Designing an antibody Fv against an AbiEii/AbiGii family protein

The target is a nucleotidyl transferase AbiEii/AbiGii toxin family protein from Amycolatopsis.

Target sequence: MGPTFDPEELAGRKVVALFDRAEARDFTDVYALTTRYPKDVLLARAADLDPGFTSAVFSEMLNTLKRFTDTELAV

Starting Fv, numbered sequentially along each chain: VH: EVQLVESGGGLVQPGGSLRLSCAASGFTNDLYFVHWVRQAPGKGLEWVARIFVEFGLTRYADSVKGRFTISADTSKNTAYLQMNSLRAEDTAVYYCARKEVDLSRVDVKDVYWGQGTLVTVSS VL: DIQMTQSPSSLSASVGDRVTITCRASQDISLDGENDLAWYQQKPGKAPKLLIYWADRLQSGVPSRFSGSGSGTDFTLTISSLQPEDFATYYCQQSFSRQPTFGQGTKVEIK

Computed backbone of the complex, before any changes:
């Protein structure tokens, strides 16, 4: 019985993790979240957690995932 | 083989400046961080700064904010640490470390280190 | 800032001994069950070498006598049977926050 997180708060924490540390699984975790939450919800929750968060950089990071995924599928 | 080589260390007076370089060879991944980590003589490791090179996103330790600037020139496969307003407590061996992000292998952590370059800040 | 505190600061051990080093974070460094804690080995005059990442994952090429455990704030590095090449200083590091931090180090010396 560990602590439970508000789903939107957990989602925001995952967005901040991608922005701050960008481990490979942070990219794939956040990609999955974009299929479940509107992007502006994710951005708002991340911005609430991190005053230094910038949505423009985050969007570029997500586009990088799309390019990588498309490359793998094109093989 | 992949390799990181730091250079640019030396003796400098307090208030002076130095520019460190971290030259990379043999790497093919476009998604990576370069970190600078320092170690004062006889002391532990201290993280200094990092850059997520693709996006130009930088972070700094509070002890160096406003004095140090990390940058990268991808055409030369080299990252830099510009150190201004140097103080005695900045004396350390400075390591660069490269952390690669491989989206095809999400369970793997690839970290590579250079040999270090010594910076001595002394009157 | 997240402070990382290692214990002990130093220890003496013989070849073949089981060695345990602990690391405590000043706050929880987990995200969705994943602990962003690494263990590094460093020998004099050399760069650090990554041993363990995400608290318990063994880096490629690292001998299986090294293992990591723990979660949240309390973490442990274990060397099951100390070898001559294992005499070094060991550091834990968190990369959970935007400002990664290292523990102060644990020096493992020959008895």
């Amino acid at each position: 019985m560990g602590p439970t997180f508000d789903p939107e708060e957990l989602a925001g924490r995952k967005v901040v993790a991608l922005f701050d540390r960008a481990e490979a699984r942070d990219f794939t975790d956040v990609y999955a979240l974009t299929t479940r939450y509107p992007k502006d919800v994710l951005l708002a929750r991340a911005a609430d957690l991190d005053p230094g968060f910038t949505s423009a950089v985050f969007s570029e990071m997500l586009n990088t995932l799309k390019r990588f995924t498309d490359t793998e599928l094109a093989v | 083989e992949v390799q990181l080589v730091e250079s640019g260390g030396g003796l400098v007076q307090p208030g002076g400046s130095l520019r460190l370089s971290c030259a990379a060879s043999g790497f093919t991944n476009d998604l990576y961080f370069v970190h600078w980590v320092r170690q004062a003589p006889g002391k532990g490791l201290e993280w200094v700064a990092r850059i997520f090179v693709e996006f130009g996103l930088t972070r700094y330790a509070d002890s160096v904010k406003g004095r140090f600037t990390i940058s990268a020139d991808t055409s030369k496969n080299t990252a830099y640490l510009q150190m201004n307003s140097l103080r005695a407590e900045d004396t350390a061996v400075y390591y660069c470390a490269r952390k690669e992000v491989d989206l095809s292998r999400v369970d793997v952590k690839d970290v590579y280190w250079g040999q270090g370059t010594l910076v001595t800040v002394s009157s | 800032d997240i402070q990382m505190t290692q214990s002990p600061s130093s220890l003496s051990a013989s070849v073949g001994d089981r060695v345990t080093i602990t690391c405590r974070a000043s706050q929880d460094i987990s995200l969705d069950g994943e602990n962003d804690l690494a263990w590094y080995q460093q020998k004099p005059g050399k760069a650090p070498k990554l041993l363990i990442y995400w608290a318990d994952r063994l880096q490629s090429g690292v001998p299986s006598r090294f293992s990591g455990s723990g979660s949240g704030t309390d973490f442990t590095l274990t060397i099951s049977s100390l070898q001559p090449e294992d005499f070094a200083t060991y550091y834990c590091q968190q990369s959970f926050s935007r400002q990664p931090t290292f523990g102060q180090g644990t020096k493992v010396e020959i008895k």

All structures and binding effects here are computer predictions, and none has been measured.

What happens on changing VH phenylalanine 55 to isoleucine, VL aspartate 32 to lysine and VL arginine 57 to lysine? Predicted binding is greatly reduced, and no reliable complex emerges. In the starting design, VH Phe55 rests on target Glu60, Met61 and Thr64, VL Asp32 forms a salt bridge with target Lys14, and VL Arg57 lies near target Arg25. Lost packing and a lysine facing a lysine are both plausible causes. The starting design remains the parent.

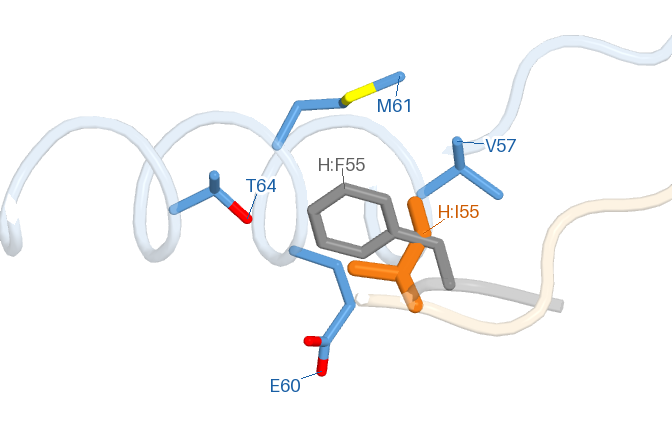
VH phenylalanine 55 to isoleucine beside target Glu60, Met61 and Thr64, with the old side chain gray, the new one orange and target residues blue. Here and below, any dashes link polar atoms that lie close in one sampled model; a bond that most other predictions lack is treated as absent in the text.

How does a variant fare with VH glutamate 54 to tyrosine, VH serine 104 to tyrosine and VL glutamate 34 to aspartate? It underperforms the parent in silico. VH Tyr54 gives up a salt bridge to target Arg67, and VH Tyr104 finds no lasting partner where serine grazed target Glu72. VL Asp34 keeps the bridge to target Arg25. Neither new ring gains a real foothold, though no single replacement can be blamed.

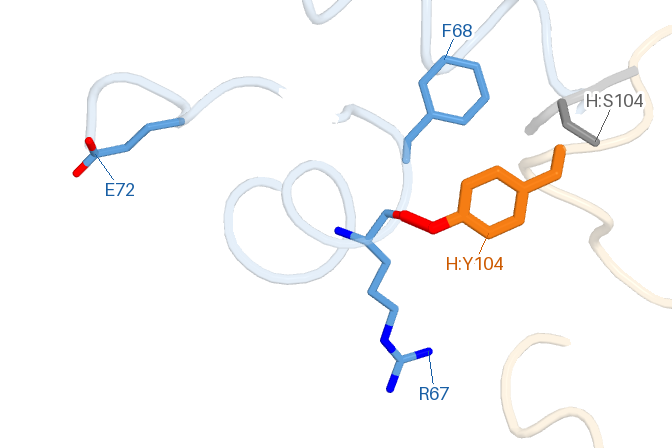
VH serine 104 to tyrosine, with target Arg67, Phe68 and Glu72.

What does VH phenylalanine 55 to arginine do in CDR-H2? It is predicted to be harmful. The arginine forms a salt bridge with target Glu60 and a hydrogen bond to target Thr64, but leaves target Met61, while VH Phe52 comes off target Ala22. In this parent, the polar gains seem not to repay the lost packing.

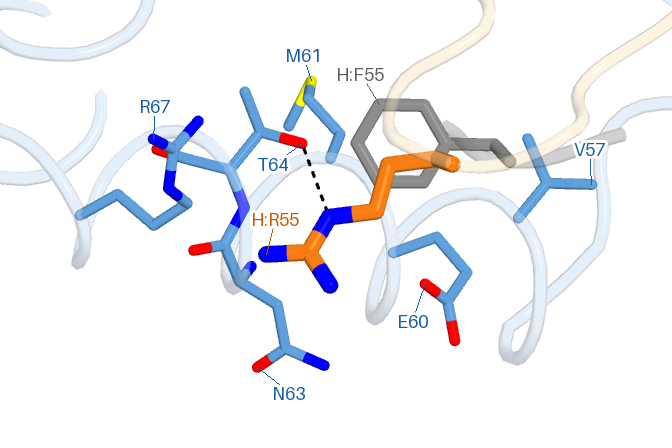
VH phenylalanine 55 to arginine, with target Glu60, Met61, Asn63 and Thr64.

What about VH arginine 50 to lysine? Predicted binding is reduced. Both side chains are positive, and both hydrogen bond to the backbone of target Asp20, so the contacts do not explain the difference.

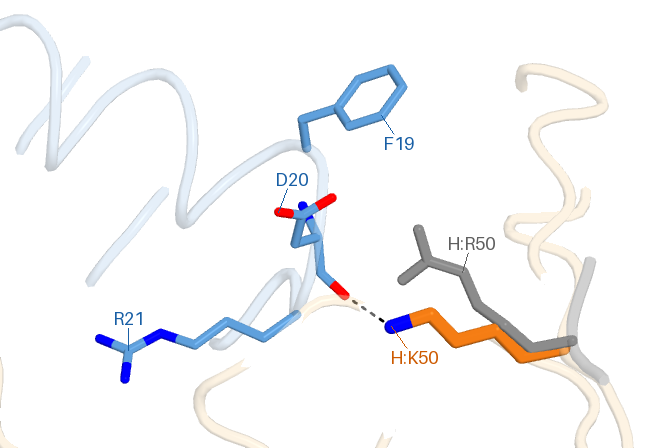
VH arginine 50 to lysine, with target Phe19, Asp20 and Arg21.

What follows from VH phenylalanine 55 to histidine? The variant underperforms badly in silico and cannot be placed on the target with confidence. Histidine is smaller and more polar than phenylalanine, and may cover target Met61 and Thr64 poorly while lacking arginine's reach and dependable charge for pairing with target Glu60.

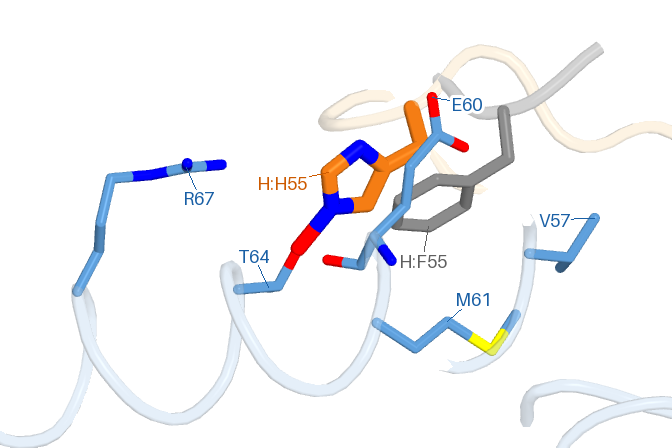
VH phenylalanine 55 to histidine, with target Glu60, Met61 and Thr64.

How do VH phenylalanine 52 to valine, VH phenylalanine 55 to arginine and VL arginine 57 to tyrosine act together? The set is predicted to be harmful. VH Phe52 spans target Ala22, Phe27 and Met61, whereas valine reaches only Phe27. VH Arg55 engages just target Thr64. VL Tyr57 removes a positive charge near target Arg25 but makes no stable contact, and VL Glu34 loses its bridge to that arginine. Thinner hydrophobic packing may contribute to the decline.

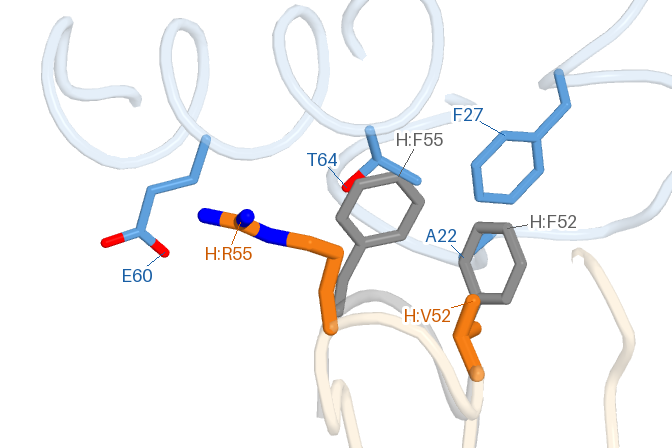
VH phenylalanine 52 to valine and phenylalanine 55 to arginine, the old binder overlaid on the new pose, with target Ala22, Phe27, Glu60 and Thr64.

What is the effect of VH phenylalanine 33 to asparagine in CDR-H1? Predicted binding is improved, and this variant becomes the parent. The ring lay against target Arg21 and Ala22, and the asparagine instead hydrogen bonds to the backbone of Ala22. Here the target passes from helix into loop, where backbone groups are often free to accept a partner, which may be why a small amide suits the site.

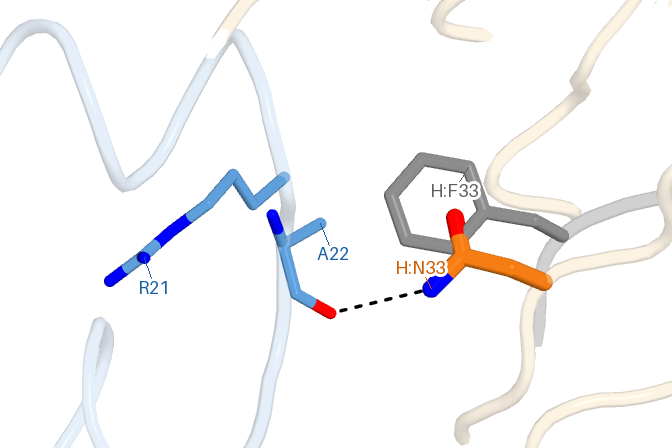
VH phenylalanine 33 to asparagine, with target Arg21 and Ala22.

What comes of VH arginine 50 to glutamate, VH arginine 59 to lysine and VH aspartate 107 to glycine? This variant underperforms its new parent in silico. VH Glu50 loses the arginine's hydrogen bonds to the backbone of target Phe19 and Asp20. VH Lys59 trades a salt bridge with Asp20 for packing and a backbone hydrogen bond, and VH Gly107 drops the bridge to target Arg25. An acid placed beside target Asp20 may add to the cost.

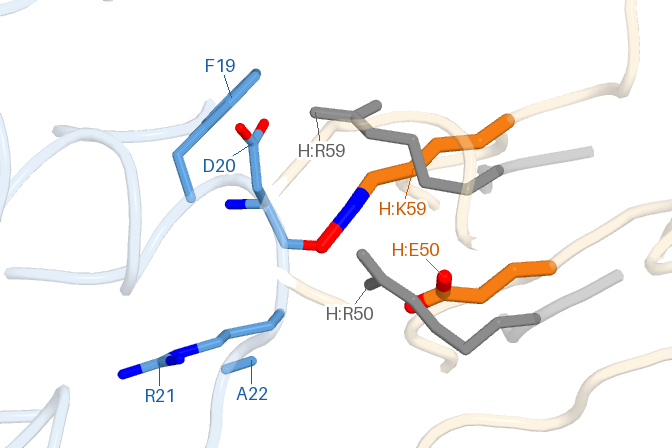
VH arginine 50 to glutamate and arginine 59 to lysine, with target Phe19, Asp20 and Arg21.

And VH valine 34 to threonine, with VH leucine 57 to phenylalanine and VH lysine 109 to tyrosine? The combination is predicted to be harmless, but is not carried forward. VH Phe57 keeps leucine's contacts with target Phe19 and Met61 and adds target Val57, while VH Tyr109 loses a salt bridge to target Glu23. VH position 34 stays out of contact. Elsewhere, VH Asp30 gains a bridge to target Arg67, so gains and losses may cancel.

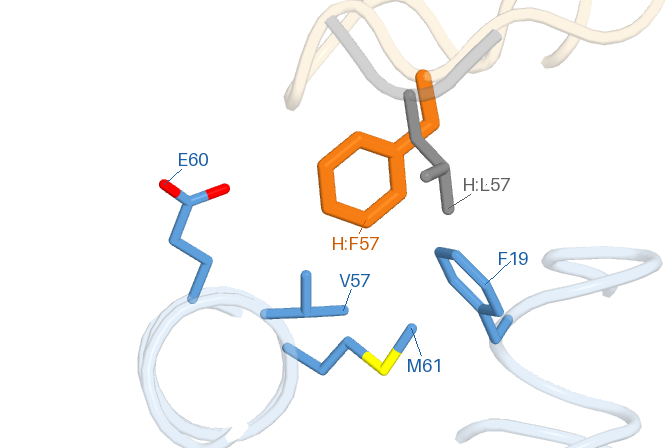
VH leucine 57 to phenylalanine, with target Phe19, Val57 and Met61.

How does the parent respond to VH arginine 50 to glycine, VH leucine 103 to phenylalanine and VL phenylalanine 96 to tyrosine? Predicted binding is essentially unchanged, and the parent stays. Glycine gives up the backbone hydrogen bonds, and VH Arg59 loses its bridge to target Asp20. In CDR-H3, VH Phe103 retains target Ala24, Phe27 and Phe68 and extends to Thr28 and Leu73, perhaps making up for those losses. VL position 96 only brushes the target with either ring.

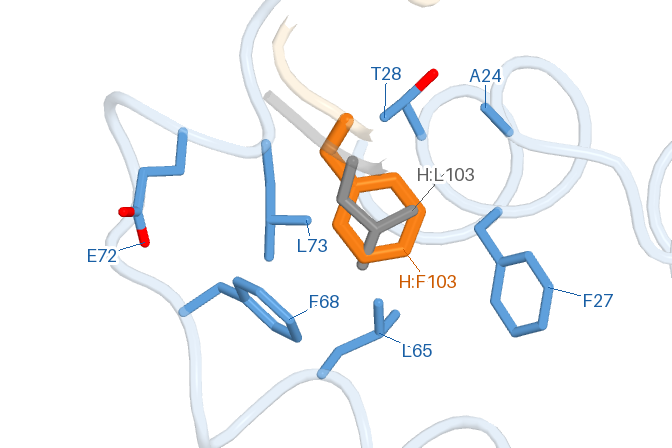
VH leucine 103 to phenylalanine, with target Ala24, Phe27, Thr28, Phe68 and Leu73.

What results from VH arginine 50 to tyrosine, VL aspartate 36 to glutamine and VL arginine 98 to asparagine? They are predicted to be very harmful together, and the binder shifts on the target. VH Tyr50 makes only glancing contact, VL Gln36 turns a salt bridge with target Arg21 into a hydrogen bond, and VL Asn98 loses bridges to target Asp20 and Asp50. VH Asn33 also loses its backbone bond. Weakening so many neighboring polar links at once probably loosens the binder's hold.

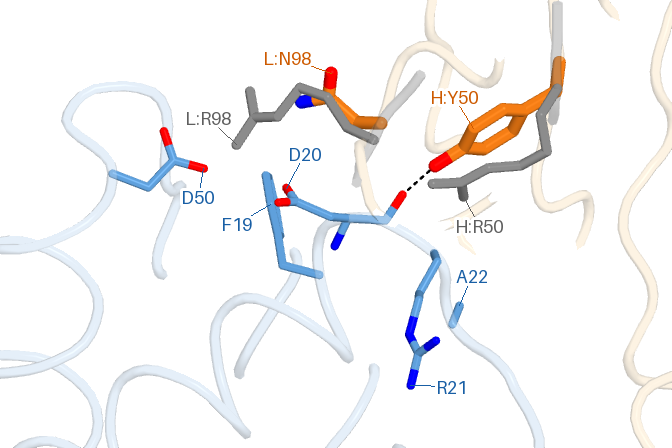
VH arginine 50 to tyrosine and VL arginine 98 to asparagine, with target Asp20, Arg21 and Asp50.

What does VH arginine 59 to methionine do? It is predicted to be harmless, and the parent is kept. A salt bridge with target Asp20 gives way to packing against target Phe19. The bridge seems replaceable, possibly because VL Arg98 also pairs with that aspartate.

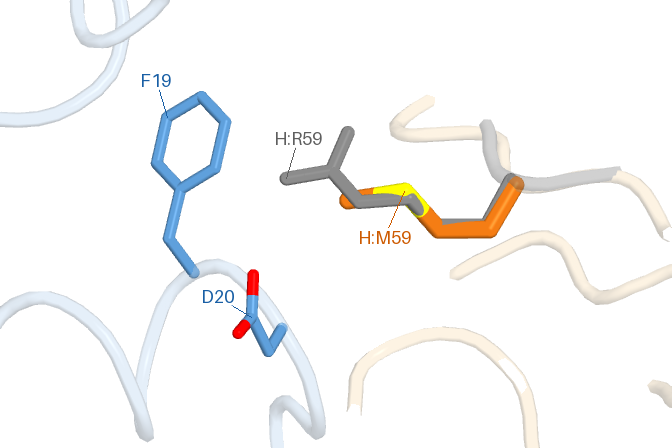
VH arginine 59 to methionine, with target Phe19 and Asp20.

What about VH aspartate 107 to lysine, VL glutamate 34 to glutamine and VL phenylalanine 96 to glutamine? Predicted binding is about unchanged, and none is retained. The first two remove both salt bridges to target Arg25, although VL Gln34 still leans on it, and VL Gln96 stays peripheral. The backbones of VL Ser30 and Ser95 gain hydrogen bonds to target Arg13 and Arg21, respectively. Either these compensate or the bridges contribute little.

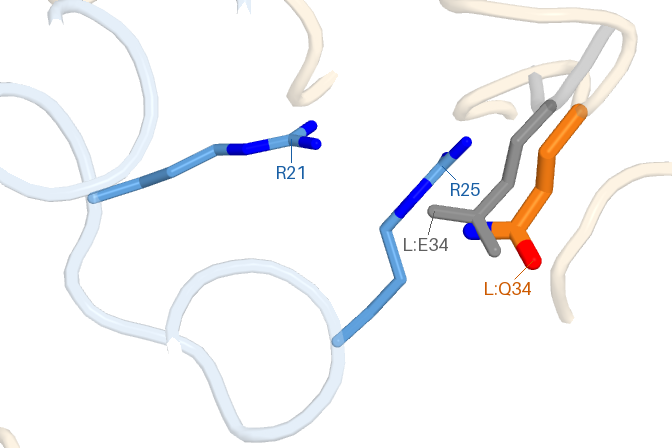
VL glutamate 34 to glutamine, with target Arg21 and Arg25.

How does VH phenylalanine 55 to arginine fare in the current parent? It outperforms that parent in silico and is carried forward. The arginine again bridges to target Glu60 and hydrogen bonds to Thr64, but now also keeps the packing against target Met61. VH Asp30 gains a bridge to target Arg67, and VH Glu54 engages target Thr64. The same replacement was predicted to be harmful in the starting design, and the two parents differ only at VH position 33. Asparagine there may let the arginine add polar bonds without sacrificing packing.

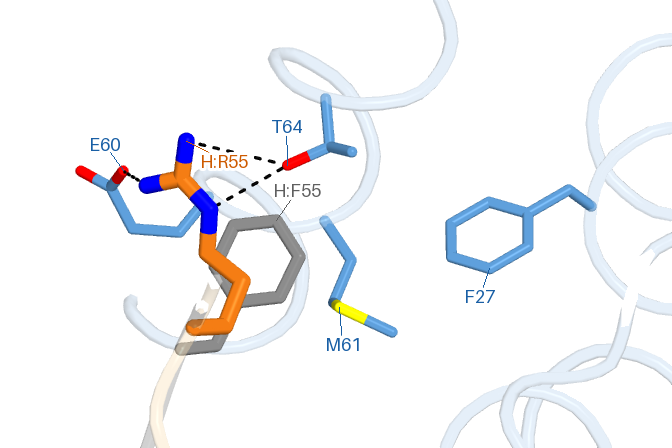
VH phenylalanine 55 to arginine, with target Phe27, Glu60, Met61 and Thr64.

What happens with VH glutamate 54 to lysine? Predicted binding is effectively unchanged, so the parent stands. The lysine loses the contacts with target Thr64 and puts a like charge near target Arg67, where there was a salt bridge. The contacts alone would suggest a penalty, but flexible charged side chains can be screened by water, which may soften it.

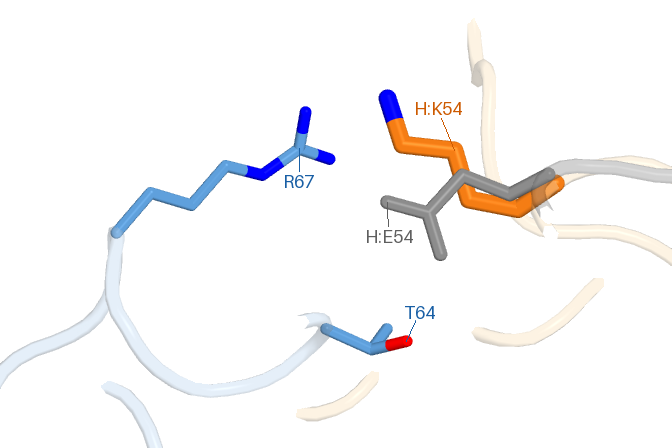
VH glutamate 54 to lysine, with target Thr64 and Arg67.

And VH phenylalanine 52 to asparagine? This replacement is predicted to be very harmful, leaving no trustworthy bound structure. A small polar amide probably cannot cover the hydrophobic patch of target Ala22, Phe27 and Met61. That reading also fits the decline of the variant containing VH Val52.

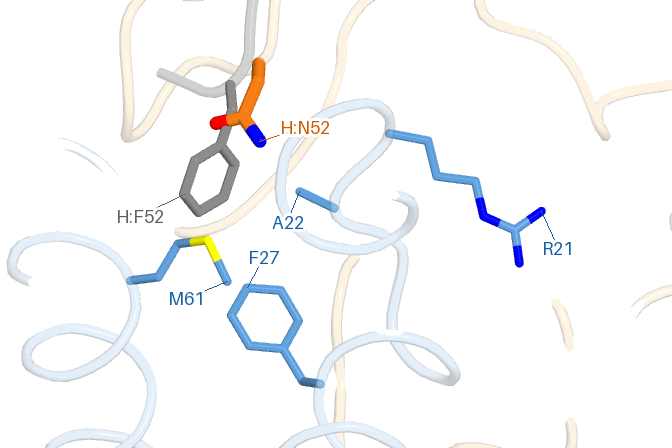
VH phenylalanine 52 to asparagine, with target Ala22, Phe27 and Met61.

What do VH glutamate 54 to lysine, VH serine 104 to proline and VH lysine 109 to isoleucine do together? They are predicted to be helpful, and all three enter the parent. VH Pro104 settles against target Glu72, which serine only grazed. VH Ile109 gives up the bridge to target Glu23, and VH Lys54 again sits near target Arg67. Elsewhere, VH Asn33 adds a bond to the backbone of target Arg21, VH Leu31 meets target Arg67, and VH Val106 reaches target Val75. Proline may steady CDR-H3, but only the lysine has been tested alone, with no clear effect, so the credit belongs to the set.

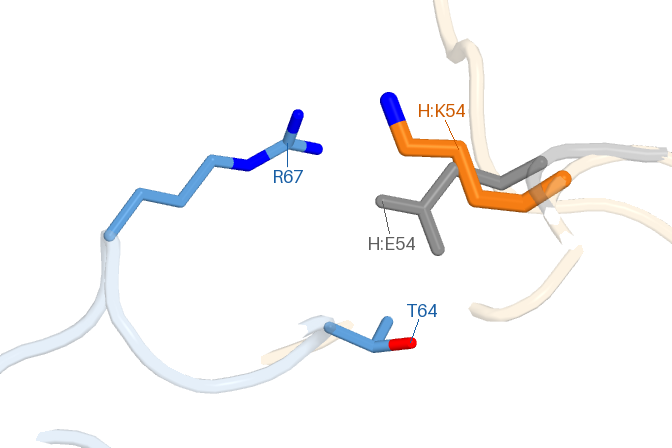
VH glutamate 54 to lysine, shown beside target Thr64 and Arg67.

What comes of VH asparagine 29 to glutamine, VH lysine 99 to alanine and VL serine 95 to asparagine? Predicted binding is sharply reduced, with no dependable placement on the target. In the parent, VH Asn29 and VL Ser95 merely skim the surface, whereas VH Lys99 supplies the remaining salt bridge to target Glu23. Leaving that acid unpaired is a plausible cause, though crowding by the two larger side chains cannot be excluded.

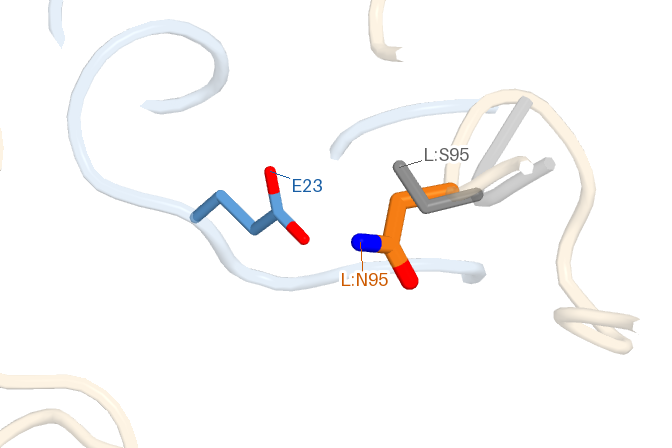
VL serine 95 to asparagine, the variant overlaid on the parent's pose, with target Glu23.

Which design is best overall? It is the one carrying VH Asn33, Lys54, Arg55, Pro104 and Ile109 with the original VL, and it far outperforms the starting design in silico.

Final sequence: VH: EVQLVESGGGLVQPGGSLRLSCAASGFTNDLYNVHWVRQAPGKGLEWVARIFVKRGLTRYADSVKGRFTISADTSKNTAYLQMNSLRAEDTAVYYCARKEVDLPRVDVIDVYWGQGTLVTVSS VL: DIQMTQSPSSLSASVGDRVTITCRASQDISLDGENDLAWYQQKPGKAPKLLIYWADRLQSGVPSRFSGSGSGTDFTLTISSLQPEDFATYYCQQSFSRQPTFGQGTKVEIK

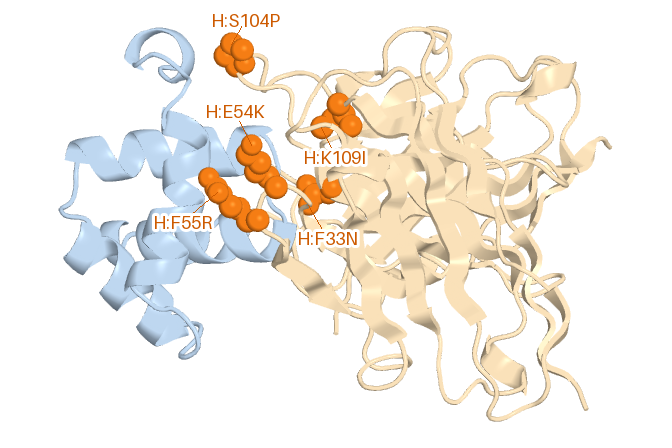
The whole final complex, with the target pale blue, the binder pale orange and side chains that differ from the start as orange spheres.

What does this target want from a binder? The predictions favor a hydrophobic center surrounded by well-placed polar groups. The clearest preferences are phenylalanine at VH 52 over target Ala22, Phe27 and Met61, and a small amide at VH 33 to bond with the backbone of target Arg21 and Ala22. With that amide present, they favor arginine at VH 55, which both covers target Met61 and pairs with Glu60. Leucine or phenylalanine appears to serve at VH 57 and 103, while VH Pro104 and Ile109 are favored as a set with Lys54.

Around this center, the predictions support keeping VH Lys99 opposite target Glu23, VL Asp32 opposite target Lys14, VL Asp36 opposite target Arg21 and VL Arg98 opposite target Asp20 and Asp50, although that evidence comes only from combined replacements. Arginine is the safest choice at VH 50, whereas the salt bridges from VH 54, 59, 107 and 109 and VL 34 look dispensable. The predictions argue against small or polar side chains at VH 52, histidine at VH 55, and removing the VH and VL polar contacts around target Asp20 and Arg21 together.